# A minibinder for a ketopantoate reductase N-terminal domain-containing protein

The target is a ketopantoate reductase N-terminal domain-containing protein from Anaerolineae.

Target sequence: MKQDILLVGTGALATLFAARLSEAGHGVHMLGTWKKGLAELKQRGARMVDANGNERAFQVHATDDPREVGGAKFAIVLVKSWQTARVARQLKESLALDGHALTLQNGLGNLETLALDLGMGRVSMGVTTTGATLVGRAW

Starting binder sequence: DIPIAGLIIYVKFGPDKDNKGAYIDFLKFLRELLKVMKDMMSKEQKKELKKNKKEIKKILKENPDVTDDVIKIIEEFL

Structure prediction before any mutation:
């Protein structure tokens, strides 16, 4: 049985993760602040070009209200670093008590900022080992 | 298409092992996430990952915040 996953951010990378995780059978919630982008996600879903070159669309639960998430077991943080303090507060309301947040953000200090509100036991950090460019398209 | 070159290497990691339910659920999540990440990688990125396999394993084993269970999952990905 697949877990619901919270993506914090509505940019291109967050949308690609949303589409790929939905394709894998996960329910996906997306938490953002850009009203137009959220409306597009609600109406059209998370869209990507799959490995065969076909456009696929997946329904997601897009919102700007962390209380609408309903207590996520897992969150992936994909916002810019200056947004991390706000996101940490939103995660207090959107992450389940036994839930865990993984930041994939670039830059220093994001893990520590999340931990101030969530505690060290509920947060982790992932990093890449090589230069990164966007693989695939999502919107 | 613009490729993302990358591998998740945990610097700090995971729920407390003593919270067994959350810990097991996190390991399942990590396994699923790495599968998704691998599907986002190009042939060239996968080759670079394989080239650096031993160095990545060394970095993980030297990090006191990374458990053996997590290392095993990342090794399966590599």
């Amino acid at each position: 049985m697949k877990q619901d996953i919270l993506l914090v951010g509505t940019g291109a990378l967050a949308t690609l993760f949303a589409a790929r995780l939905s394709e894998a059978g996960h329910g996906v919630h997306m938490l953002g602040t850009w009203k137009k982008g959220l409306a597009e996600l609600k109406q059209r879903g998370a869209r990507m070009v799959d490995a065969n070159g076909n456009e696929r669309a997946f329904q997601v639960h897009a919102t700007d209200d962390p209380r609408e998430v309903g207590g996520a077991k897992f969150a992936i943080v994909l916002v810019k670093s200056w947004q991390t303090a706000r996101v940490a507060r939103q995660l207090k309301e959107s992450l389940a008590l036994d839930g865990h947040a993984l930041t994939l953000q670039n830059g220093l200090g994001n893990l520590e900022t999340l931990a101030l509100d969530l505690g060290m036991g509920r947060v982790s950090m992932g990093v890449t080992t090589t230069g990164a460019t966007l693989v695939g398209r999502a919107w | 298409d613009i490729p993302i070159a990358g591998l998740i290497i945990y610097v700090k990691f995971g729920p407390d092992k003593d919270n067994k339910g959350a810990y097991i659920d996190f390991l399942k999540f990590l396994r699923e996430l790495l599968k998704v990440m691998k599907d986002m990688m190009s042939k060239e990125q996968k080759k670079e990952l394989k080239k650096n396999k031993k160095e990545i394993k060394k970095i993980l084993k030297e990090n006191p915040d990374v458990t053996d269970d997590v290392i095993k999952i990342i090794e399966e990905f590599l």

All structures here are predictions, and every effect on binding is computed from them rather than measured.

## The N-terminal loop and the junction of the helices

The first mutant, I4→A, is predicted to bind neither better nor worse than the starting design, which remains the reference, the best design so far. Binder I4, in the N-terminal loop, rests against target L134, whereas alanine only grazes target T129. That hydrophobic contact appears dispensable.

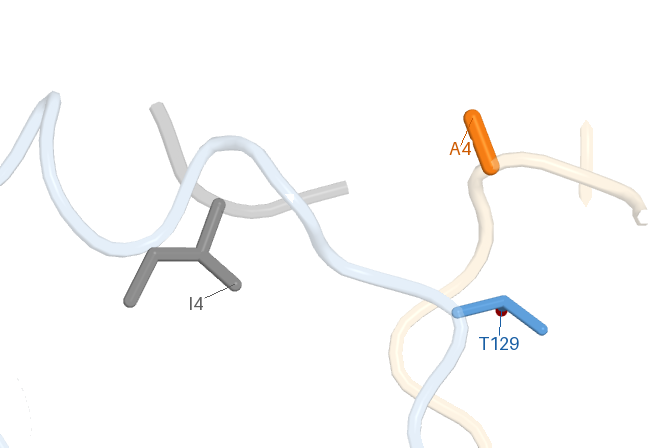
I4→A beside target T129, with the old binder overlaid on the new pose, the old side chain gray, the new one orange and the target residue blue. Dashes in these pictures mark polar contacts in a single prediction; a bond that most other predictions lack is treated as absent in the text.

For M41→Q, predicted binding is higher, and this mutant becomes the reference. The methionine, in the loop after the binder's first helix, has no lasting partner, and glutamine only brushes target V135. A polar amide may suit this loop better, but the contacts alone do not explain the gain.

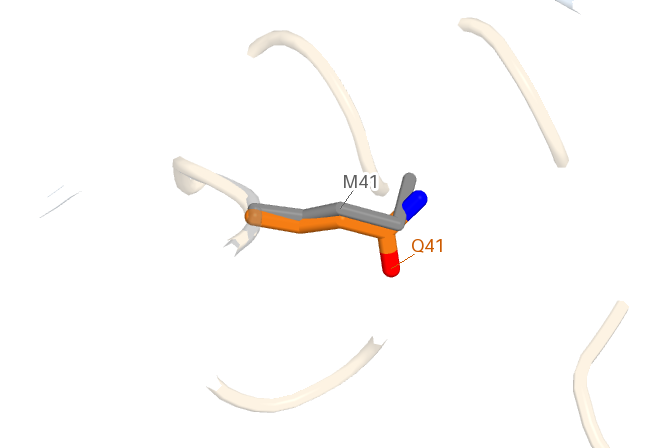
M41→Q, with no target residue near enough to be drawn.

A5→G registers no change in computed affinity and is not kept. Alanine in the N-terminal loop lightly touches target A132 and L134, while glycine makes no consistent contact. The methyl group seems to contribute little.

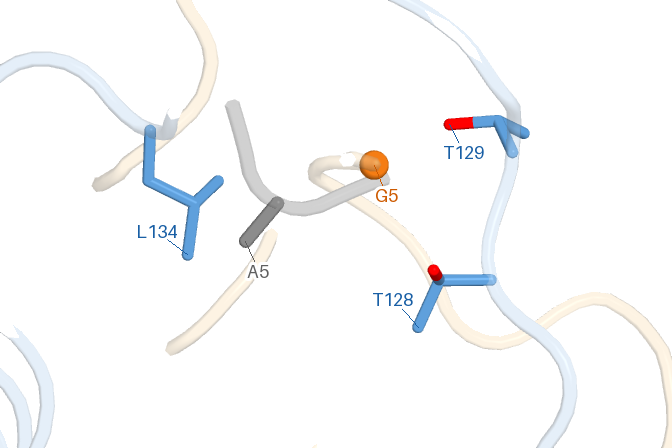
A5→G with target T128, T129 and L134.

M37→W/Q45→W, when placed in the reference, shifts predicted binding unfavorably, and the pair is dropped. In the first helix, binder W37 keeps methionine's contact with target F17 and also reaches T128 and L134. In the second, W45 skims target T133, where glutamine skims both T130 and T133.

Binder S42 gains a backbone hydrogen bond to target T133, but binder L7 loses its backbone pairing with target T129, and binder I4 and I8 come away from target T133 and L104, respectively. The bulky rings may displace the N-terminal loop, though neither substitution can be blamed individually.

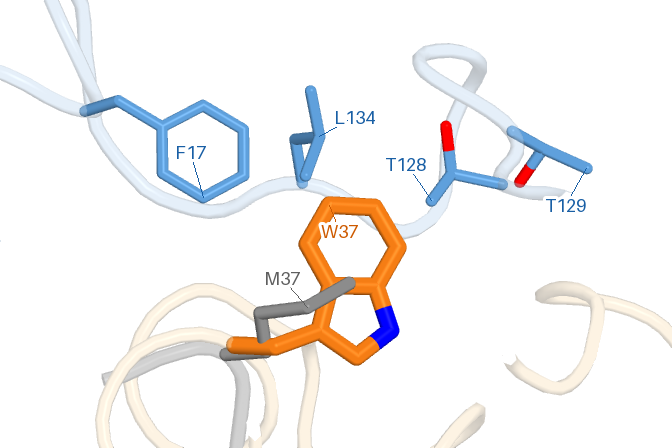
M37→W with target F17, T128, T129 and L134.

## The strand, the first helix and nearby loops

Y10→L is predicted to be neutral for binding, so tyrosine stays. On the binder's strand, Y10 lies against target M125, while leucine makes glancing contacts with target L102, S124, M125 and G126. The backbone bond from binder L7 to target T129 is lost here too, so its loss need not lower predicted binding.

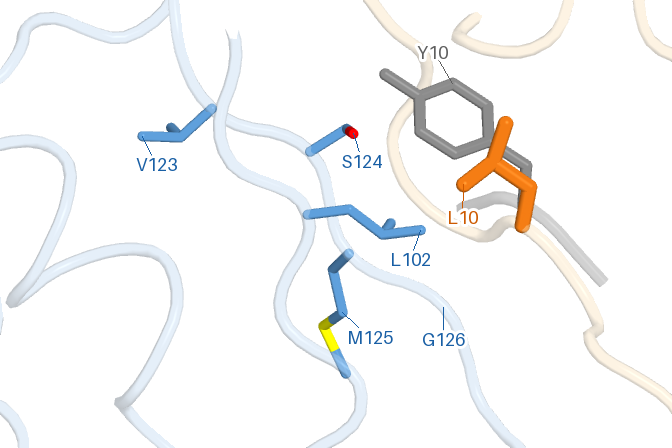
Y10→L with target L102, V123, S124, M125 and G126.

The D25→F mutant looks like a far worse binder than the reference in the predictions and is discarded. Binder D25, in the first helix, forms a salt bridge with target K73 and leans on F74. Phenylalanine has no charge and scarcely meets either residue.

Binder I4 moves from target T133 to T129, and binder A5 gains a hydrogen bond to that threonine, while binder G14 loses its bond to target S124. Lost charge pairing and poorly accommodated bulk are plausible causes.

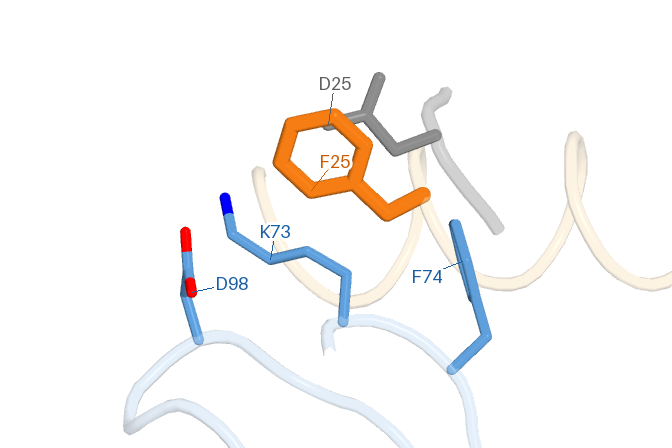
D25→F with target K73, F74 and D98.

For P3→T, modelled binding is lower, and proline is retained. Binder P3 only brushes target L134, whereas threonine forms a backbone hydrogen bond with target T133 and sits against V135. These added contacts do not explain the decline; proline's rigidity may help organize the N-terminal loop.

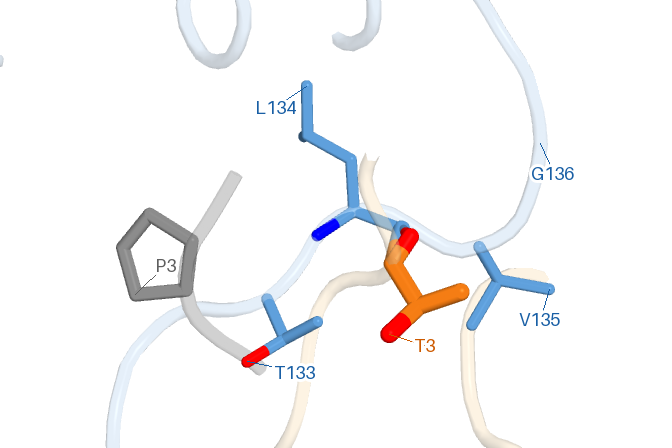
P3→T with target T133, L134, V135 and G136, the old binder overlaid on the new pose.

S42→M registers a fall in computed affinity and is set aside. Serine, in the loop between the binder's helices, grazes target V135, while methionine settles against target T133. Again, closer contact with the target's C-terminal stretch brings no benefit, perhaps because a small polar residue suits the turn.

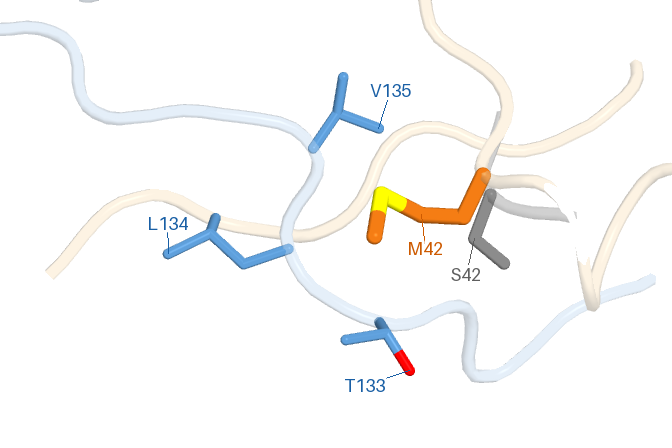
S42→M with target T133, L134 and V135.

F26→A, placed in the reference, leaves predicted binding where it is and is not adopted. The ring, on the first helix, contacts target F74 and H100, and alanine retains only H100. Binder G14 gains a backbone hydrogen bond with target V123, which may offset the lost packing.

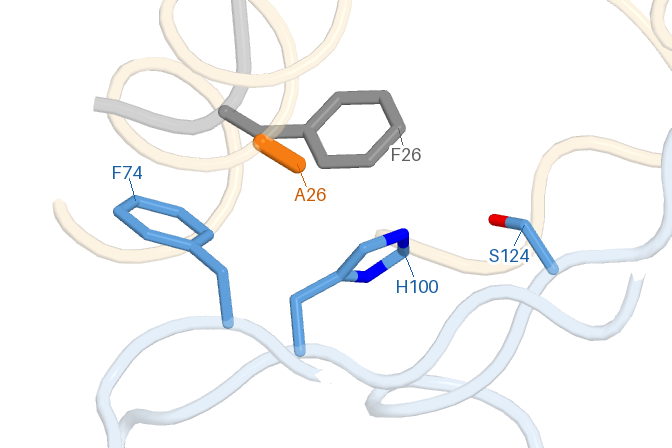
F26→A with target F74, H100 and S124.

D25→V is predicted to be unfavorable for binding, and aspartate stays. Valine preserves the contact with target F74 but cannot form the salt bridge to K73. As with phenylalanine, binder I4 leaves target T133 and binder G14 loses its bond to target S124. Both replacements suggest that the charge matters, and valine's retained packing may explain its smaller penalty.

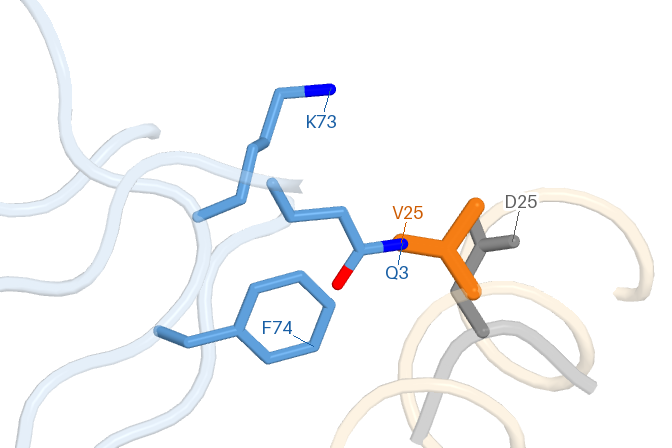
D25→V with target Q3, K73 and F74.

The L33→P mutant is modelled as a far worse binder than the reference and is rejected. Leucine in the first helix fits against the hydrophobic target residues F17 and I76. With proline, the binder cannot be placed reliably, so its new contacts are unknown. Proline lacks a backbone amide hydrogen and probably disrupts the helix as well as removing leucine's packing.

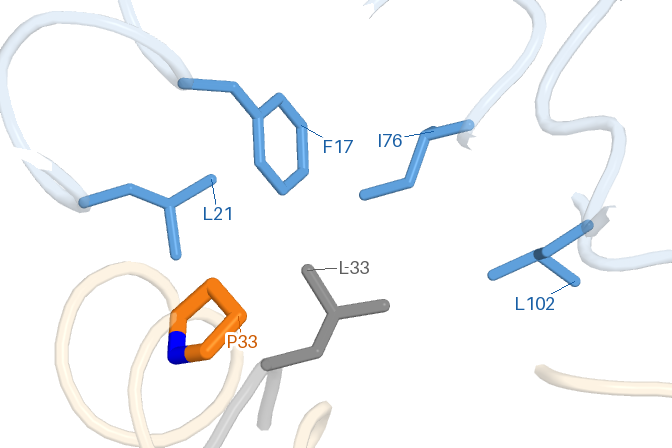
L33→P with target F17, L21, I76 and L102.

For D39→Y, predicted binding is lower, and the reference stands. Near the end of the first helix, either residue makes only marginal contact with target R20. Aspartate may offer that arginine a longer-range attraction that tyrosine cannot. The bond from binder G14 to target S124 also disappears, leaving the cause uncertain.

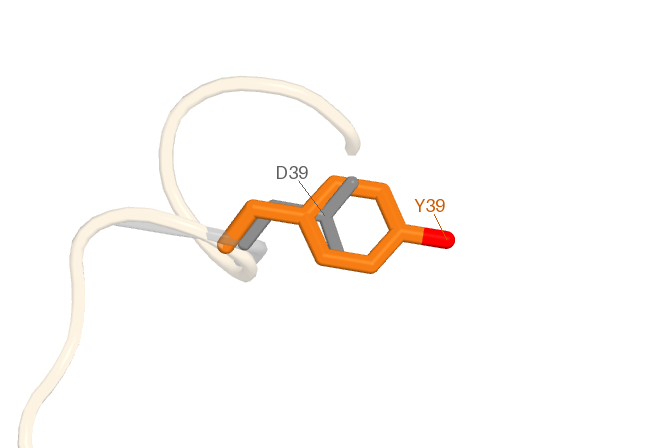
D39→Y, with no target residue near enough to be drawn.

## The loops flanking the strand

F13→N registers a rise in computed affinity and joins M41→Q in the reference. Phenylalanine, in the loop after the binder's strand, merely skims target V123 and S124. Asparagine hydrogen-bonds to the backbone of target M120 and V123, suggesting that this site offers more to a small amide than to an aromatic ring. Binder F29 also gains packing against target L102, while binder G14 gives up its bond to target S124, which is evidently not essential.

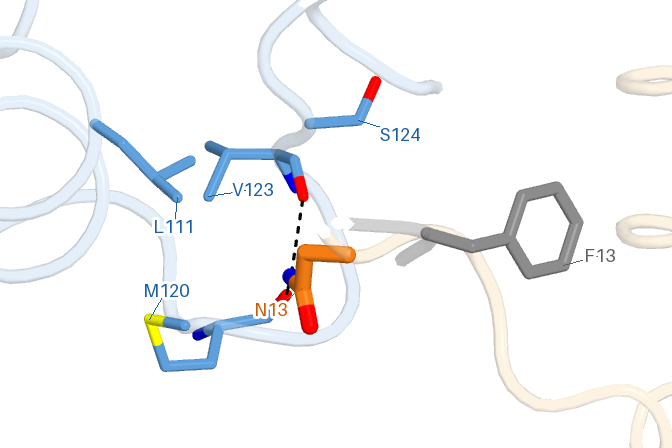
F13→N with target L111, M120, V123 and S124.

I4→A, placed in this newer reference, again leaves predicted binding unchanged and is not kept. Isoleucine here lies along target G131, A132, T133 and V135, whereas alanine just reaches target L13. Binder F26 gains packing with target F74, and binder K12 loses it with target M125. Even this broader isoleucine contact seems to bring little net benefit.

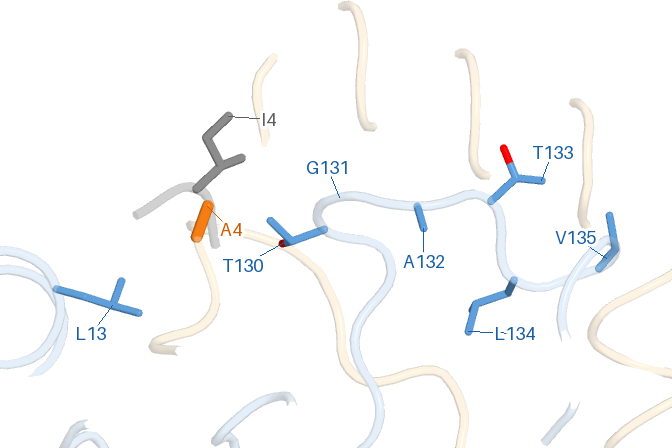
I4→A with target L13 and the stretch from T130 to V135.

L7→S is predicted to be neutral for binding, and the reference is unchanged. This N-terminal loop position hydrogen-bonds to target T129 through its backbone, as serine does equally well. Binder I8, I9 and D25 gain packing against target G126, V127 and K73, respectively, without altering the outcome.

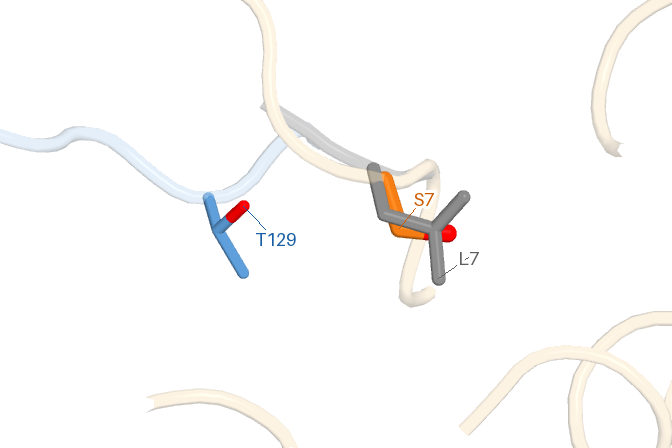
L7→S with target T129.

The I4→A/L7→S mutant looks like a better binder in the predictions and becomes the reference. Binder A4 trades isoleucine's packing along the target's C-terminal stretch for light contacts with target L13, T129 and T130. Binder S7 keeps the backbone bonding to target T129, and binder I9 gains packing against target V127.

Each substitution is neutral alone, so the gain belongs to the combination. Smaller side chains at both sites may let the loop and strand settle better, but the I9 contact cannot be the whole explanation, since L7→S alone also produces it.

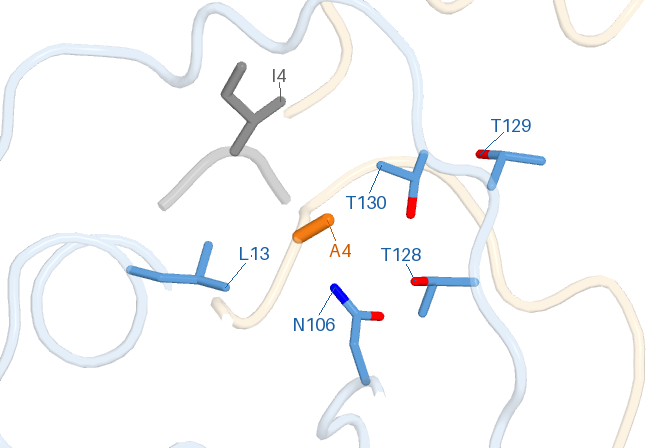
I4→A in the double mutant, with target L13, N106, T128, T129 and T130 and the old binder overlaid on the new pose.

## The second helix and the strand pairing

For L49→S, computed binding is lower, and leucine stays. Binder L49, in the second helix, grazes target T129, while serine has no persistent partner. So faint a contact hardly explains the loss; leucine may instead support the binder's own fold.

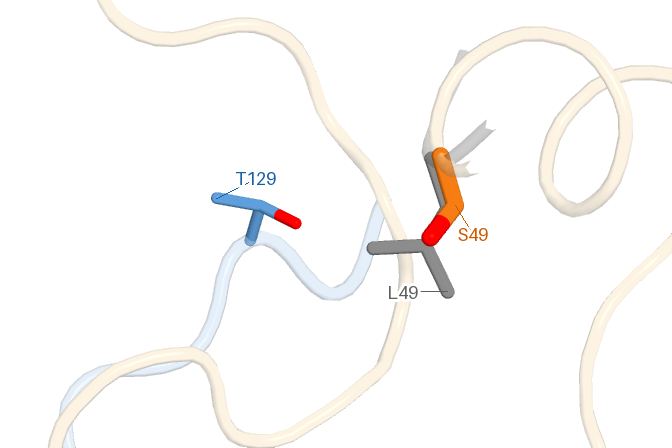
L49→S with target T129.

Y10→P registers a steep fall in predicted affinity and is discarded. In this reference, binder Y10 pairs its backbone with target V127 and also rests against it. Proline cannot donate a backbone hydrogen bond, fits strands poorly and only brushes target M125 and G126.

The binder shifts position: its I9 leaves target V127, and its N13 loses the bonds to target M120 and V123. Because leucine is tolerated here in an earlier reference, a disturbed backbone is a likelier cause than the missing ring.

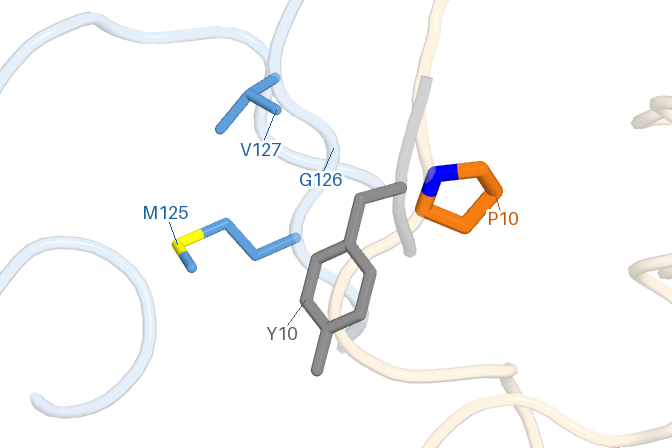
Y10→P with target M125, G126 and V127.

## The interface as a whole

The best design carries I4→A/L7→S/F13→N/M41→Q. It is predicted to bind far better than the starting design, and its interface is modelled with confidence.

Final binder sequence: DIPAAGSIIYVKNGPDKDNKGAYIDFLKFLRELLKVMKDMQSKEQKKELKKNKKEIKKILKENPDVTDDVIKIIEEFL

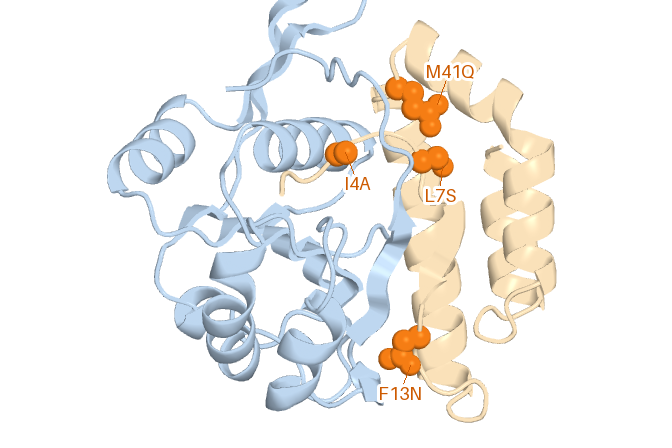
The final complex, with the target pale blue, the binder pale orange and side chains that differ from the start as orange spheres.

The predictions favor a binder that pairs with the target's strand and the adjoining loop. Binder S7 bonds through its backbone to target T129, binder I9 and Y10 to target V127, and binder K12 to target M125. Backbone geometry seems to matter more than side-chain identity at binder positions 7 and 10. Around this strand, the preference is for small residues at 4 and 7 together, and for an asparagine at 13 that can reach the target's backbone.

They also favor an intact first helix with a hydrophobic face. Binder F29, L33, V36, M37 and M40 cover a target patch that includes I5, L16, F17, L21, F74, I76 and L102. Acidic residues suit its margins: binder E32 pairs with target K2, and aspartate outperforms the replacements tried at 25 and 39, although D25 retains only its packing against target F74 in the final model. The following turn fares best with polar Q41 and S42.

The predictions argue against proline at binder positions 10 and 33, paired tryptophans at 37 and 45, threonine at 3 and serine at 49. Extra contact with the target's C-terminal stretch is, by itself, no sign of better predicted binding.